# Reshaping a nanobody against riboflavin kinase

An aspartate on a loop marked out this site, a negative charge beside the hydrophobic side chains of a strand and a helix. The target was riboflavin kinase from the Microgenomates group, and the binder was a nanobody.

Target: MINRWFREKVVKGDGSGKKIGFPTLNLDKQKLEGKIKEGIYACLVRYKKKVYPGVLFYGPRLVKRESHNVLEIYVIDFDKNIYGRKIEYKVKNFIRKVKNFKGTKELREEIAKDVAKTLKLLTNTKV

Starting nanobody: DVQLVESGGGLVQPGGSLRLSCAASESISDLSLLAWYRQGPGEQRELVAVISRRGLKVYADSVKGRFTISRDNAKNMVYLLMSNLRPEDTAVYYCNRAFNEPWGQGTQVTVSS

The predicted pose of the binder on its target:
């Protein structure tokens, strides 16, 4: 697992995460490509000197039938609109493989489990 | 830096209850994660429960259904309500915020006949 802060500008996504209650920051994947496998990860996010837990998605959006990998982070307890601003993130623990879901309910339930796992994994994490 | 001071520990019989309190030196309303940990004799410190700013709660499997974490932002307090206590719950209990290195003194909980 890589152990460094990456700095990336938040870009526009399609808003899908917001519609299911988990708004995400969309980030350029190039610095991460080839360094981690596709999956869901616990991560740290730093913005304006505050650190937040996050759930990082790296992989294809199977629900949207996309083949290209994207990089998205759901930042827990974070509801600011920061398009065009920069954040830092650090990848921590692998949680699970990317999955396809039959519907929105199943997707929300799995993301909620990802959030719970993230909180448990990050409680003793050094920044 | 926020200082967190634990209290409310003591000696209790198996099956008993205690409520631990954690007093913060500053407002906790903006703190993301607040957690209770415990360390038994000769053991590593382990997570017991965590609560997010918006009230999401996660528990260690060993305490699920018996312990409840809560936060009272108005009083700058974090609580751990412990019920149906067992001898294996004997430990020093610590309250801390996530990503914070300094640990307080903790509060001793002893569950014994």
């Amino acid at each position: 697992m890589i152990n460094r802060w990456f700095r990336e500008k938040v870009v526009k996504g399609d808003g899908s995460g917001k519609k299911i209650g988990f708004p995400t920051l969309n980030l350029d994947k190039q610095k991460l490509e080839g360094k981690i496998k596709e999956g869901i990860y616990a991560c740290l996010v730093r913005y304006k000197k505050k650190v937040y837990p996050g759930v990082l998605f790296y992989g294809p959006r199977l629900v949207k039938r996309e083949s290209h990998n994207v990089l998205e982070i759901y930042v827990i307890d974070f509801d600011k609109n920061i398009y065009g601003r920069k954040i830092e993130y650090k990848v921590k623990n692998f949680i699970r493989k990317v999955k396809n879901f039959k519907g929105t309910k199943e997707l929300r339930e799995e993301i909620a489990k990802d959030v719970a796992k993230t909180l448990k994994l990050l409680t003793n994490t050094k920044v | 830096d926020v200082q967190l001071v634990e209290s409310g520990g003591g000696l209790v019989q198996p099956g008993g209850s205690l409520r631990l309190s954690c007093a913060a030196s500053e407002s906790i309303s903006d703190l993301s994660l607040l957690a209770w940990y415990r360390q038994g004799p000769g053991e590593q410190r382990e997570l017991v429960a965590v609560i997010s700013r918006r009230g999401l709660k996660v528990y260690a499997d060993s305490v699920k259904g018996r312990f409840t974490i809560s936060r009272d932002n108005a009083k700058n307090m974090v609580y751990l309500l412990m019920s149906n206590l067992r001898p294996e719950d004997t430990a020093v209990y610590y309250c801390n915020r996530a990503f914070n290195e300094p640990w307080g003194q903790g509060t001793q909980v002893t569950v014994s006949s």

All structures and binding outcomes here were computed predictions, not measurements. Numbering runs sequentially along each chain, without an antibody scheme. Each mutant was built on the best design so far, the incumbent, and its substitutions were carried forward only if it did better.

## Serine 52 to lysine, arginine 54 to tyrosine

In the binder's CDR2, Ser52 grazed target Asp77, while Arg54 lay against that aspartate and formed a salt bridge with target Asp79. The mutant was flagged as probably binding more loosely than the start. It gave no reliable pose, so losing the salt bridge was only a possible cause.

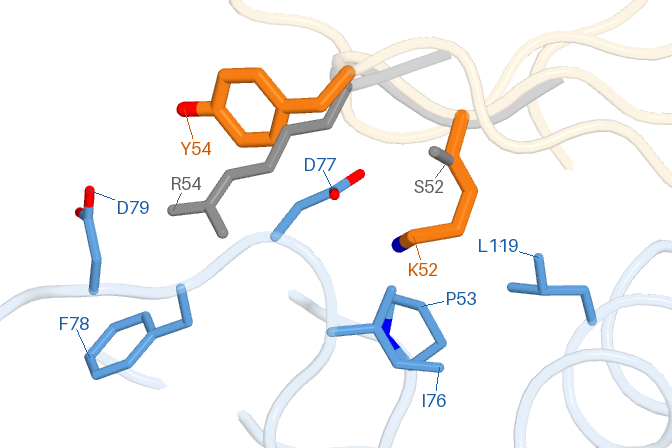
Serine 52 to lysine and arginine 54 to tyrosine, laid onto the earlier pose near target Asp77 and Asp79, with old side chains gray, new ones orange and target residues blue. These views use one predicted model apiece and draw its polar contacts as dashes; the text goes by what most predictions agree on, which may be fewer bonds.

## Serine 32 to phenylalanine

Ser32, in CDR1, hardly reached target Pro53 and Asp77. The substitution was predicted to be unfavorable. The ring lay along target Asp77, Phe78 and Asp79, but the nanobody shifted and its Leu33 left target Pro53 and Leu119. Making room for the ring apparently cost more than it returned.

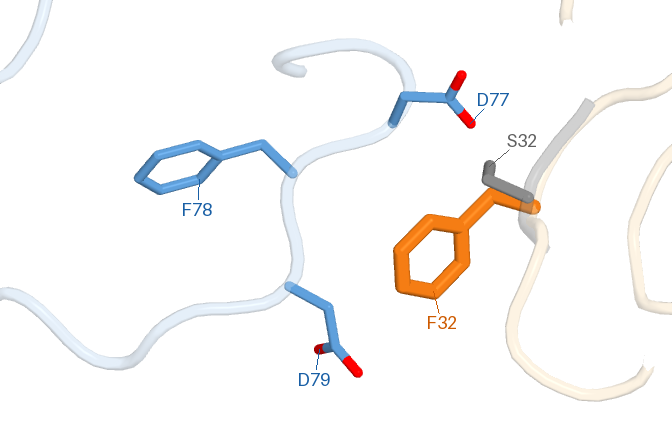
Serine 32 to phenylalanine by target Asp77, Phe78 and Asp79, with the old binder laid onto the new pose.

## Leucine 56 to tryptophan

Leu56, in CDR2, rested on Leu119 of the target's helix. What tryptophan produced was essentially unaltered predicted binding. It kept that contact and added target Phe22, Ala112 and Val115, while binder Phe99 lost target Val127, perhaps offsetting the gain.

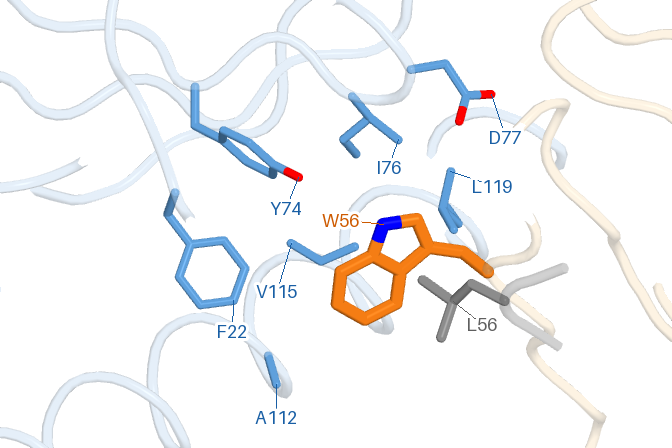
Leucine 56 to tryptophan among target Phe22, Ala112, Val115 and Leu119.

## Valine 50 to aspartate

Val50, in CDR2, sat against target Thr123. Modelled binding was far looser, and no dependable pose emerged. A carboxylate probably could not shed its water cheaply where a nonpolar side chain had packed.

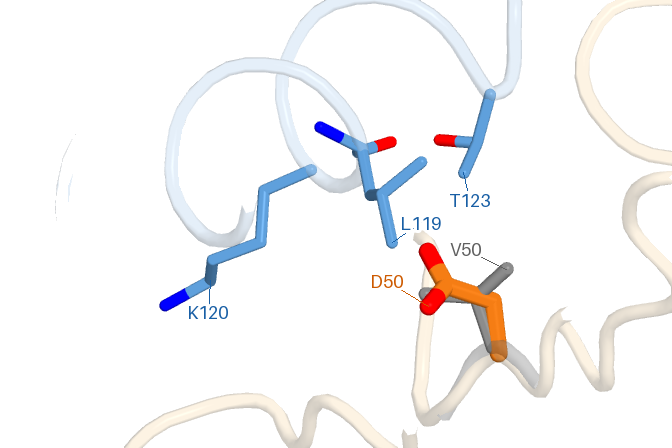
Valine 50 to aspartate, laid onto the earlier pose near target Leu119 and Thr123.

## Serine 52 to alanine, leucine 56 to isoleucine

Binder Ser52 skimmed target Asp77, and binder Leu56 met target Leu119. The prediction for this pair was unfavorable. The alanine held no steady contact, and the isoleucine moved to target Arg108 and Ala112 in a shifted pose. Either the missing hydroxyl or the altered branching could have been responsible.

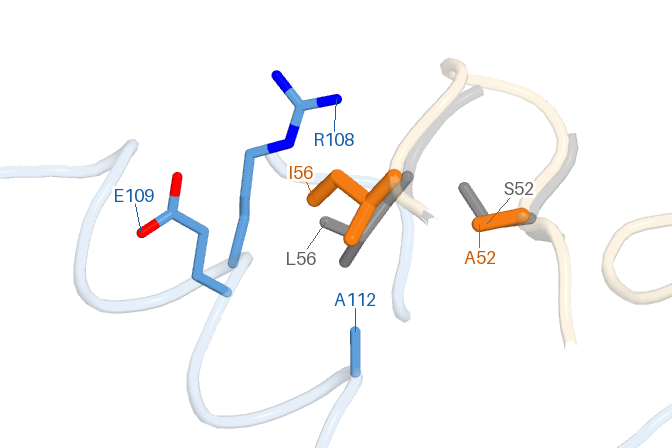
Serine 52 to alanine and leucine 56 to isoleucine, with target Arg108 and Ala112 and the old binder laid onto the new pose.

## Leucine 33 to asparagine, phenylalanine 99 to alanine

Leu33 in CDR1 touched target Pro53 and Leu119; Phe99 in CDR3 covered target Leu44, Val51, Pro53 and Val127. Together the substitutions produced much weaker predicted binding and no trustworthy pose. Stripping hydrophobic surface from two loops at once was the likely reason.

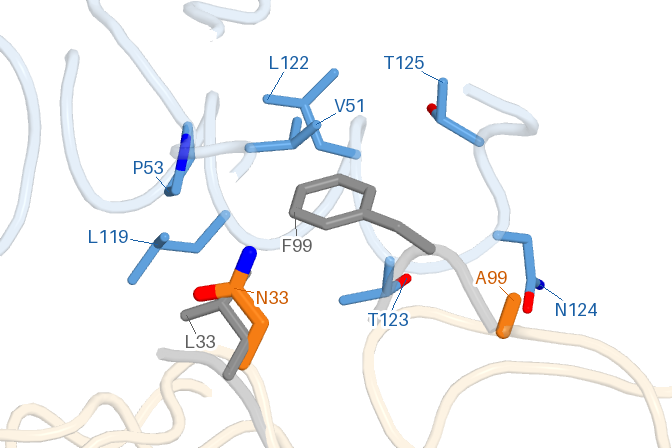
Leucine 33 to asparagine and phenylalanine 99 to alanine, laid onto the earlier pose near target Val51, Pro53 and Leu119.

## Serine 32 to glycine, alanine 98 to phenylalanine

Binder Ser32 brushed target Pro53 and Asp77, and Ala98 in CDR3 scarcely met target Thr123. This mutant was predicted to bind more tightly and became the incumbent. The new ring packed against target Leu119 and Leu122. The glycine made little contact, but neighboring Leu33 left target Leu119 and gained a backbone hydrogen bond to target Asp77. Covering the helix's leucines and freeing the CDR1 backbone could both have helped.

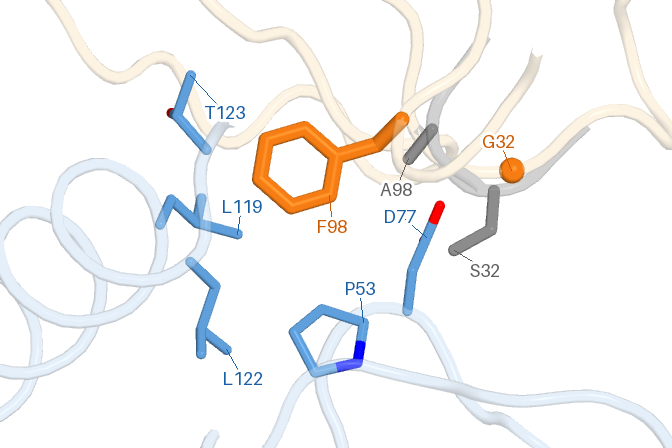
Serine 32 to glycine and alanine 98 to phenylalanine near target Asp77, Leu119 and Leu122, with the old binder laid onto the new pose.

## Arginine 53 to asparagine, phenylalanine 99 to asparagine

Arg53, in CDR2, held target Asp77 through hydrogen bonds and a salt bridge, while binder Phe99 spanned the target patch around Val51, Pro53 and Leu122. The pair had no clear computed effect. Binder Asn53 kept the backbone hydrogen bond, and binder Asn99 touched only target Val127. The pose shifted, and a new hydrogen bond from binder Arg54 to the backbone of target Gly21 may have helped compensate.

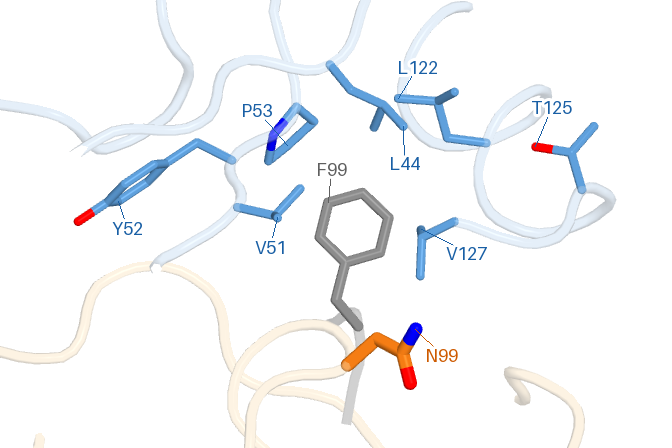
Phenylalanine 99 to asparagine, with target Val51, Pro53 and Val127.

## Leucine 33 to isoleucine, arginine 53 to tyrosine

Binder Leu33 contacted target Pro53, Ile76 and Asp77, and binder Arg53 paired with that aspartate. The substitutions left predicted binding about the same. Isoleucine retained only target Pro53, and tyrosine only the backbone hydrogen bond, suggesting that the main chain mattered more than the charge at binder position 53.

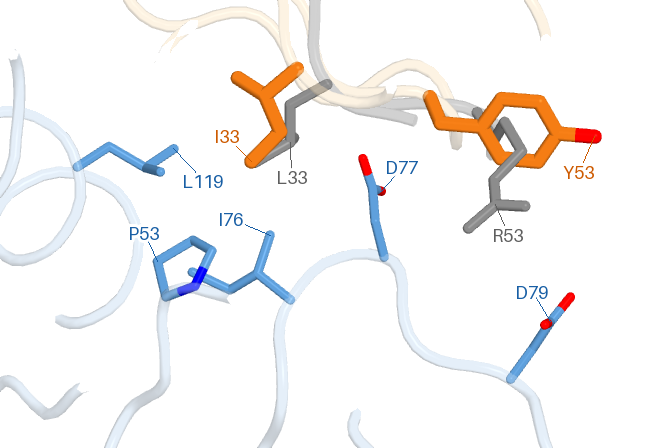
Leucine 33 to isoleucine and arginine 53 to tyrosine beside target Pro53, Ile76 and Asp77.

## Serine 52 to threonine, phenylalanine 99 to leucine

Binder Ser52 still grazed target Asp77, and binder Phe99 still covered the patch around target Val51. The mutant was flagged as probably tighter and took over as incumbent. Threonine lightly touched target Ile76, Asp77 and Leu119, while leucine kept only target Val127. The nanobody resettled, bringing its Leu56 onto target Ala116 and its Asn100 onto target Lys50, so the gain may have lain in the overall fit.

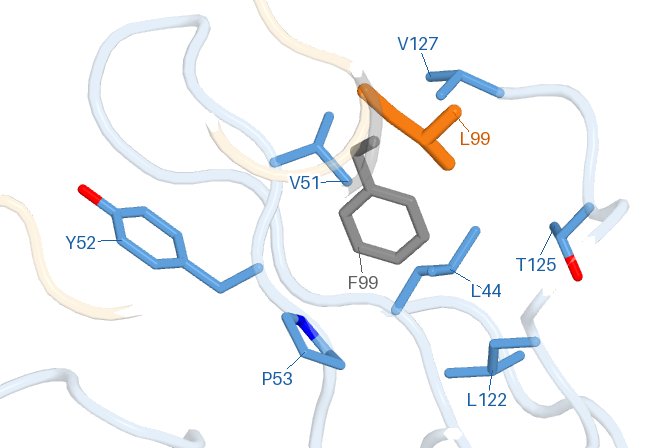
Phenylalanine 99 to leucine, with target Val51, Pro53 and Val127.

## Leucine 33 to proline

Binder Leu33 now lay against target Pro53, Asp77 and Leu119, its backbone hydrogen-bonded to the aspartate. The prediction was strongly favorable, and proline was carried forward. Lacking an amide hydrogen, it gave up that bond but still met target Pro53 and Asp77, while binder Leu56 and Phe98 took over target Leu119. I suspect the compact ring stiffened CDR1 and let the other loops close on the helix.

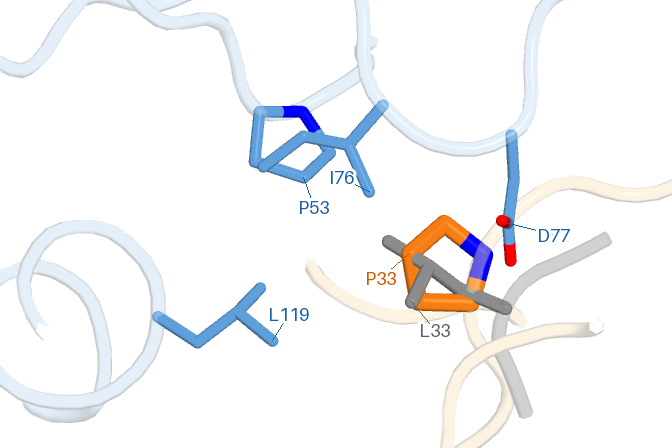
Leucine 33 to proline among target Pro53, Asp77 and Leu119.

## Threonine 52 to lysine, leucine 99 to valine

Binder Thr52 skimmed target Ile76, Asp77 and Leu119, and binder Leu99 now rested on target Val51 and Pro53. What the pair produced was far weaker predicted binding. Lysine gained a salt bridge to target Asp77, but valine lost target Pro53, and binder Arg54, Leu56 and Phe98 each lost a contact. Crowding by lysine and valine's shorter reach were both plausible causes.

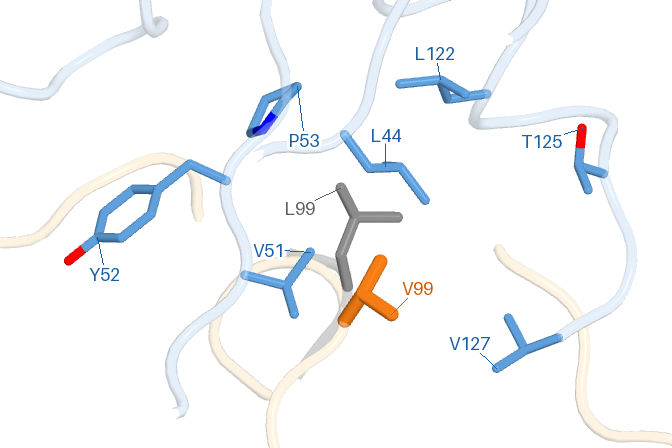
Leucine 99 to valine beside target Val51 and Pro53.

## Leucine 99 to phenylalanine

This substitution restored the original ring where binder Leu99 touched target Val51 and Pro53. Modelled binding was looser than the incumbent's. Phenylalanine reached target Leu44, Val51 and Val127 but missed Pro53, suggesting that leucine fitted the strand better in this pose.

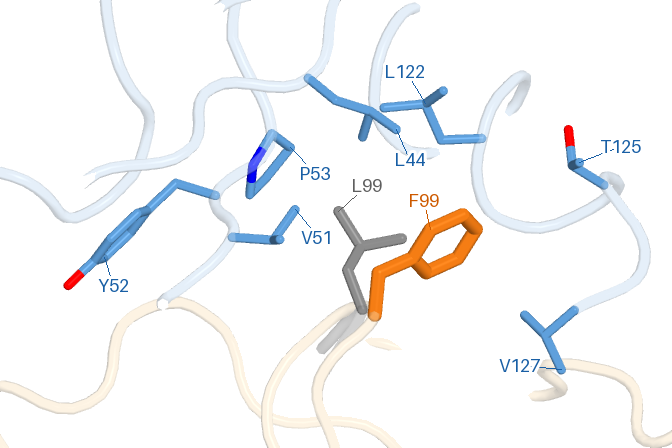
Leucine 99 to phenylalanine among target Leu44, Val51, Pro53 and Val127.

## Threonine 52 to arginine

Binder Thr52 made only glancing contact with target Ile76, Asp77 and Leu119. Arginine was computed to be unfavorable. It formed a salt bridge with target Asp77 and a hydrogen bond to target Tyr74, yet binder Arg54 lost target Gly21 and binder Leu56 lost target Val115. The same losses had accompanied lysine, so a long side chain here probably displaced the rest of CDR2.

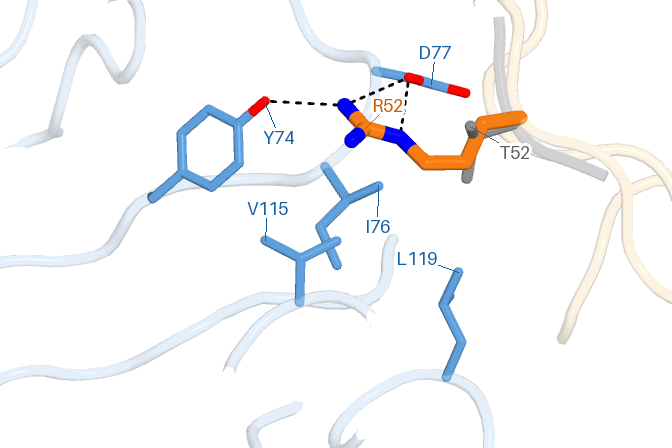
Threonine 52 to arginine among target Tyr74, Asp77 and Val115.

## Asparagine 100 to tryptophan

Asn100, in CDR3, lay against target Val51 and hydrogen-bonded to its backbone. The substitution produced weaker predicted binding. Tryptophan found no stable contact, and binder Leu99 also came off that valine. A small amide seemed better suited to the strand's backbone.

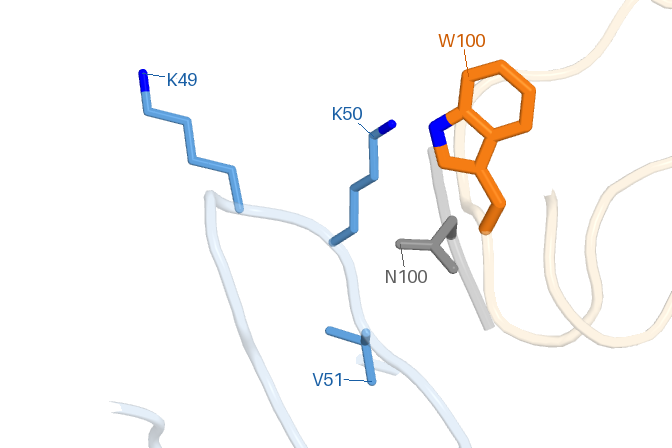
Asparagine 100 to tryptophan near target Lys49, Lys50 and Val51.

## Threonine 52 to tyrosine, glutamate 101 to histidine

Binder Thr52 sat lightly by target Asp77, and Glu101 in CDR3 just reached target Lys50. The mutant was flagged as probably far looser. Tyrosine packed against target Pro53, Asp77 and Leu119, while histidine held nothing steadily. The pose moved and binder Pro33 lost both its partners, as though the aromatic ring had taken its place.

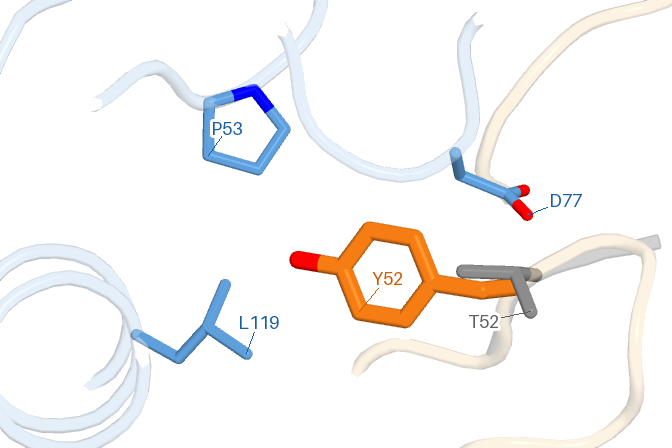
Threonine 52 to tyrosine by target Pro53, Asp77 and Leu119, with the old binder laid onto the new pose.

## Valine 58 to glutamine, asparagine 100 to phenylalanine

Val58, in CDR2, leaned on target Leu119 and Lys120, and binder Asn100 bonded to the backbone of target Val51. The prediction was strongly unfavorable. Glutamine touched only target Ala116, and phenylalanine had no lasting partner. The mutant had presumably compromised both the helix and strand contacts.

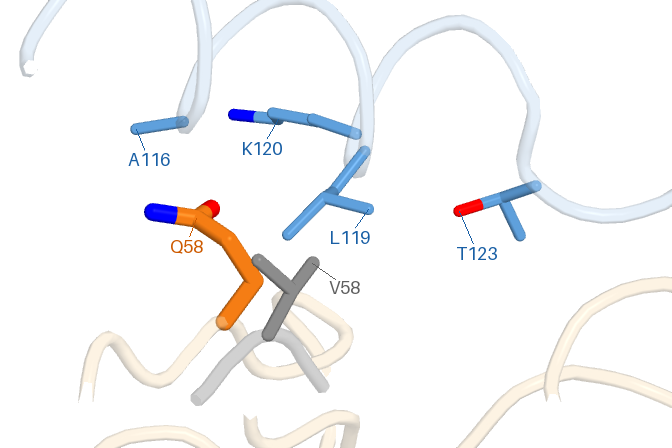
Valine 58 to glutamine beside target Ala116, Leu119 and Lys120.

## Leucine 99 to tyrosine, glutamate 101 to arginine

Binder Leu99 covered target Val51 and Pro53, with binder Glu101 at the fringe of target Lys50. What these substitutions produced was weaker modelled binding. Tyrosine hydrogen-bonded to the backbone of target Thr125 but, like phenylalanine, missed target Pro53. Arginine made no steady contact, and its positive charge near the lysine may have added a penalty.

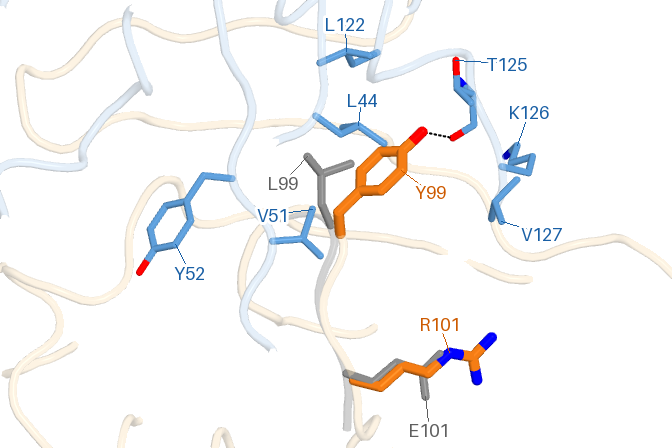
Leucine 99 to tyrosine and glutamate 101 to arginine, with target Val51, Thr125 and Val127.

## The resulting design and the target's preferences

The best design was the incumbent established by leucine 33 to proline. It also carried serine 32 to glycine, serine 52 to threonine, alanine 98 to phenylalanine and phenylalanine 99 to leucine. Its interface was modelled with confidence, and its predicted binding was far better than the start's.

Final nanobody: DVQLVESGGGLVQPGGSLRLSCAASESISDLGPLAWYRQGPGEQRELVAVITRRGLKVYADSVKGRFTISRDNAKNMVYLLMSNLRPEDTAVYYCNRFLNEPWGQGTQVTVSS

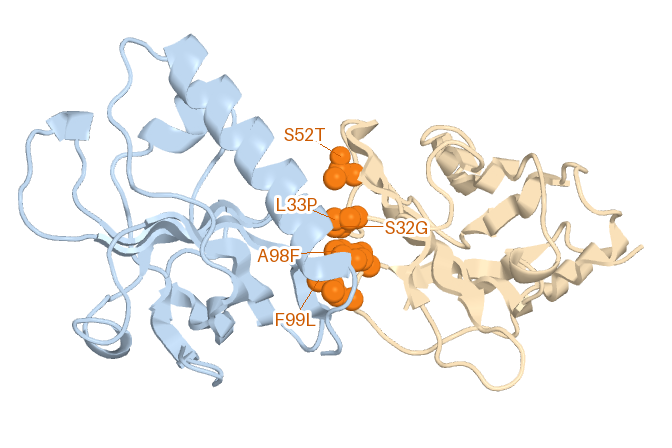
The final complex, with the target pale blue, the binder pale orange and side chains that differ from the start as orange spheres.

The predictions favored hydrophobic cover for the target's helix around Leu119, supplied by binder Leu56, Val58 and Phe98. Over target Pro53 they favored a compact proline at binder position 33 and a leucine at 99. Hydrogen bonds involving backbone atoms completed the interface, linking binder Arg53, Arg54 and Asn100 to target Asp77, Gly21 and Val51, respectively.

On the binder, the predictions argued against aspartate at 50, phenylalanine at 32, aromatics at 100 and, in the final pose, aromatics at 99. At 52 they preferred a small threonine to long or bulky side chains. Larger residues often gained contacts of their own while their neighbors lost some, so the modelled preference was for side chains that let all three loops sit on the target together.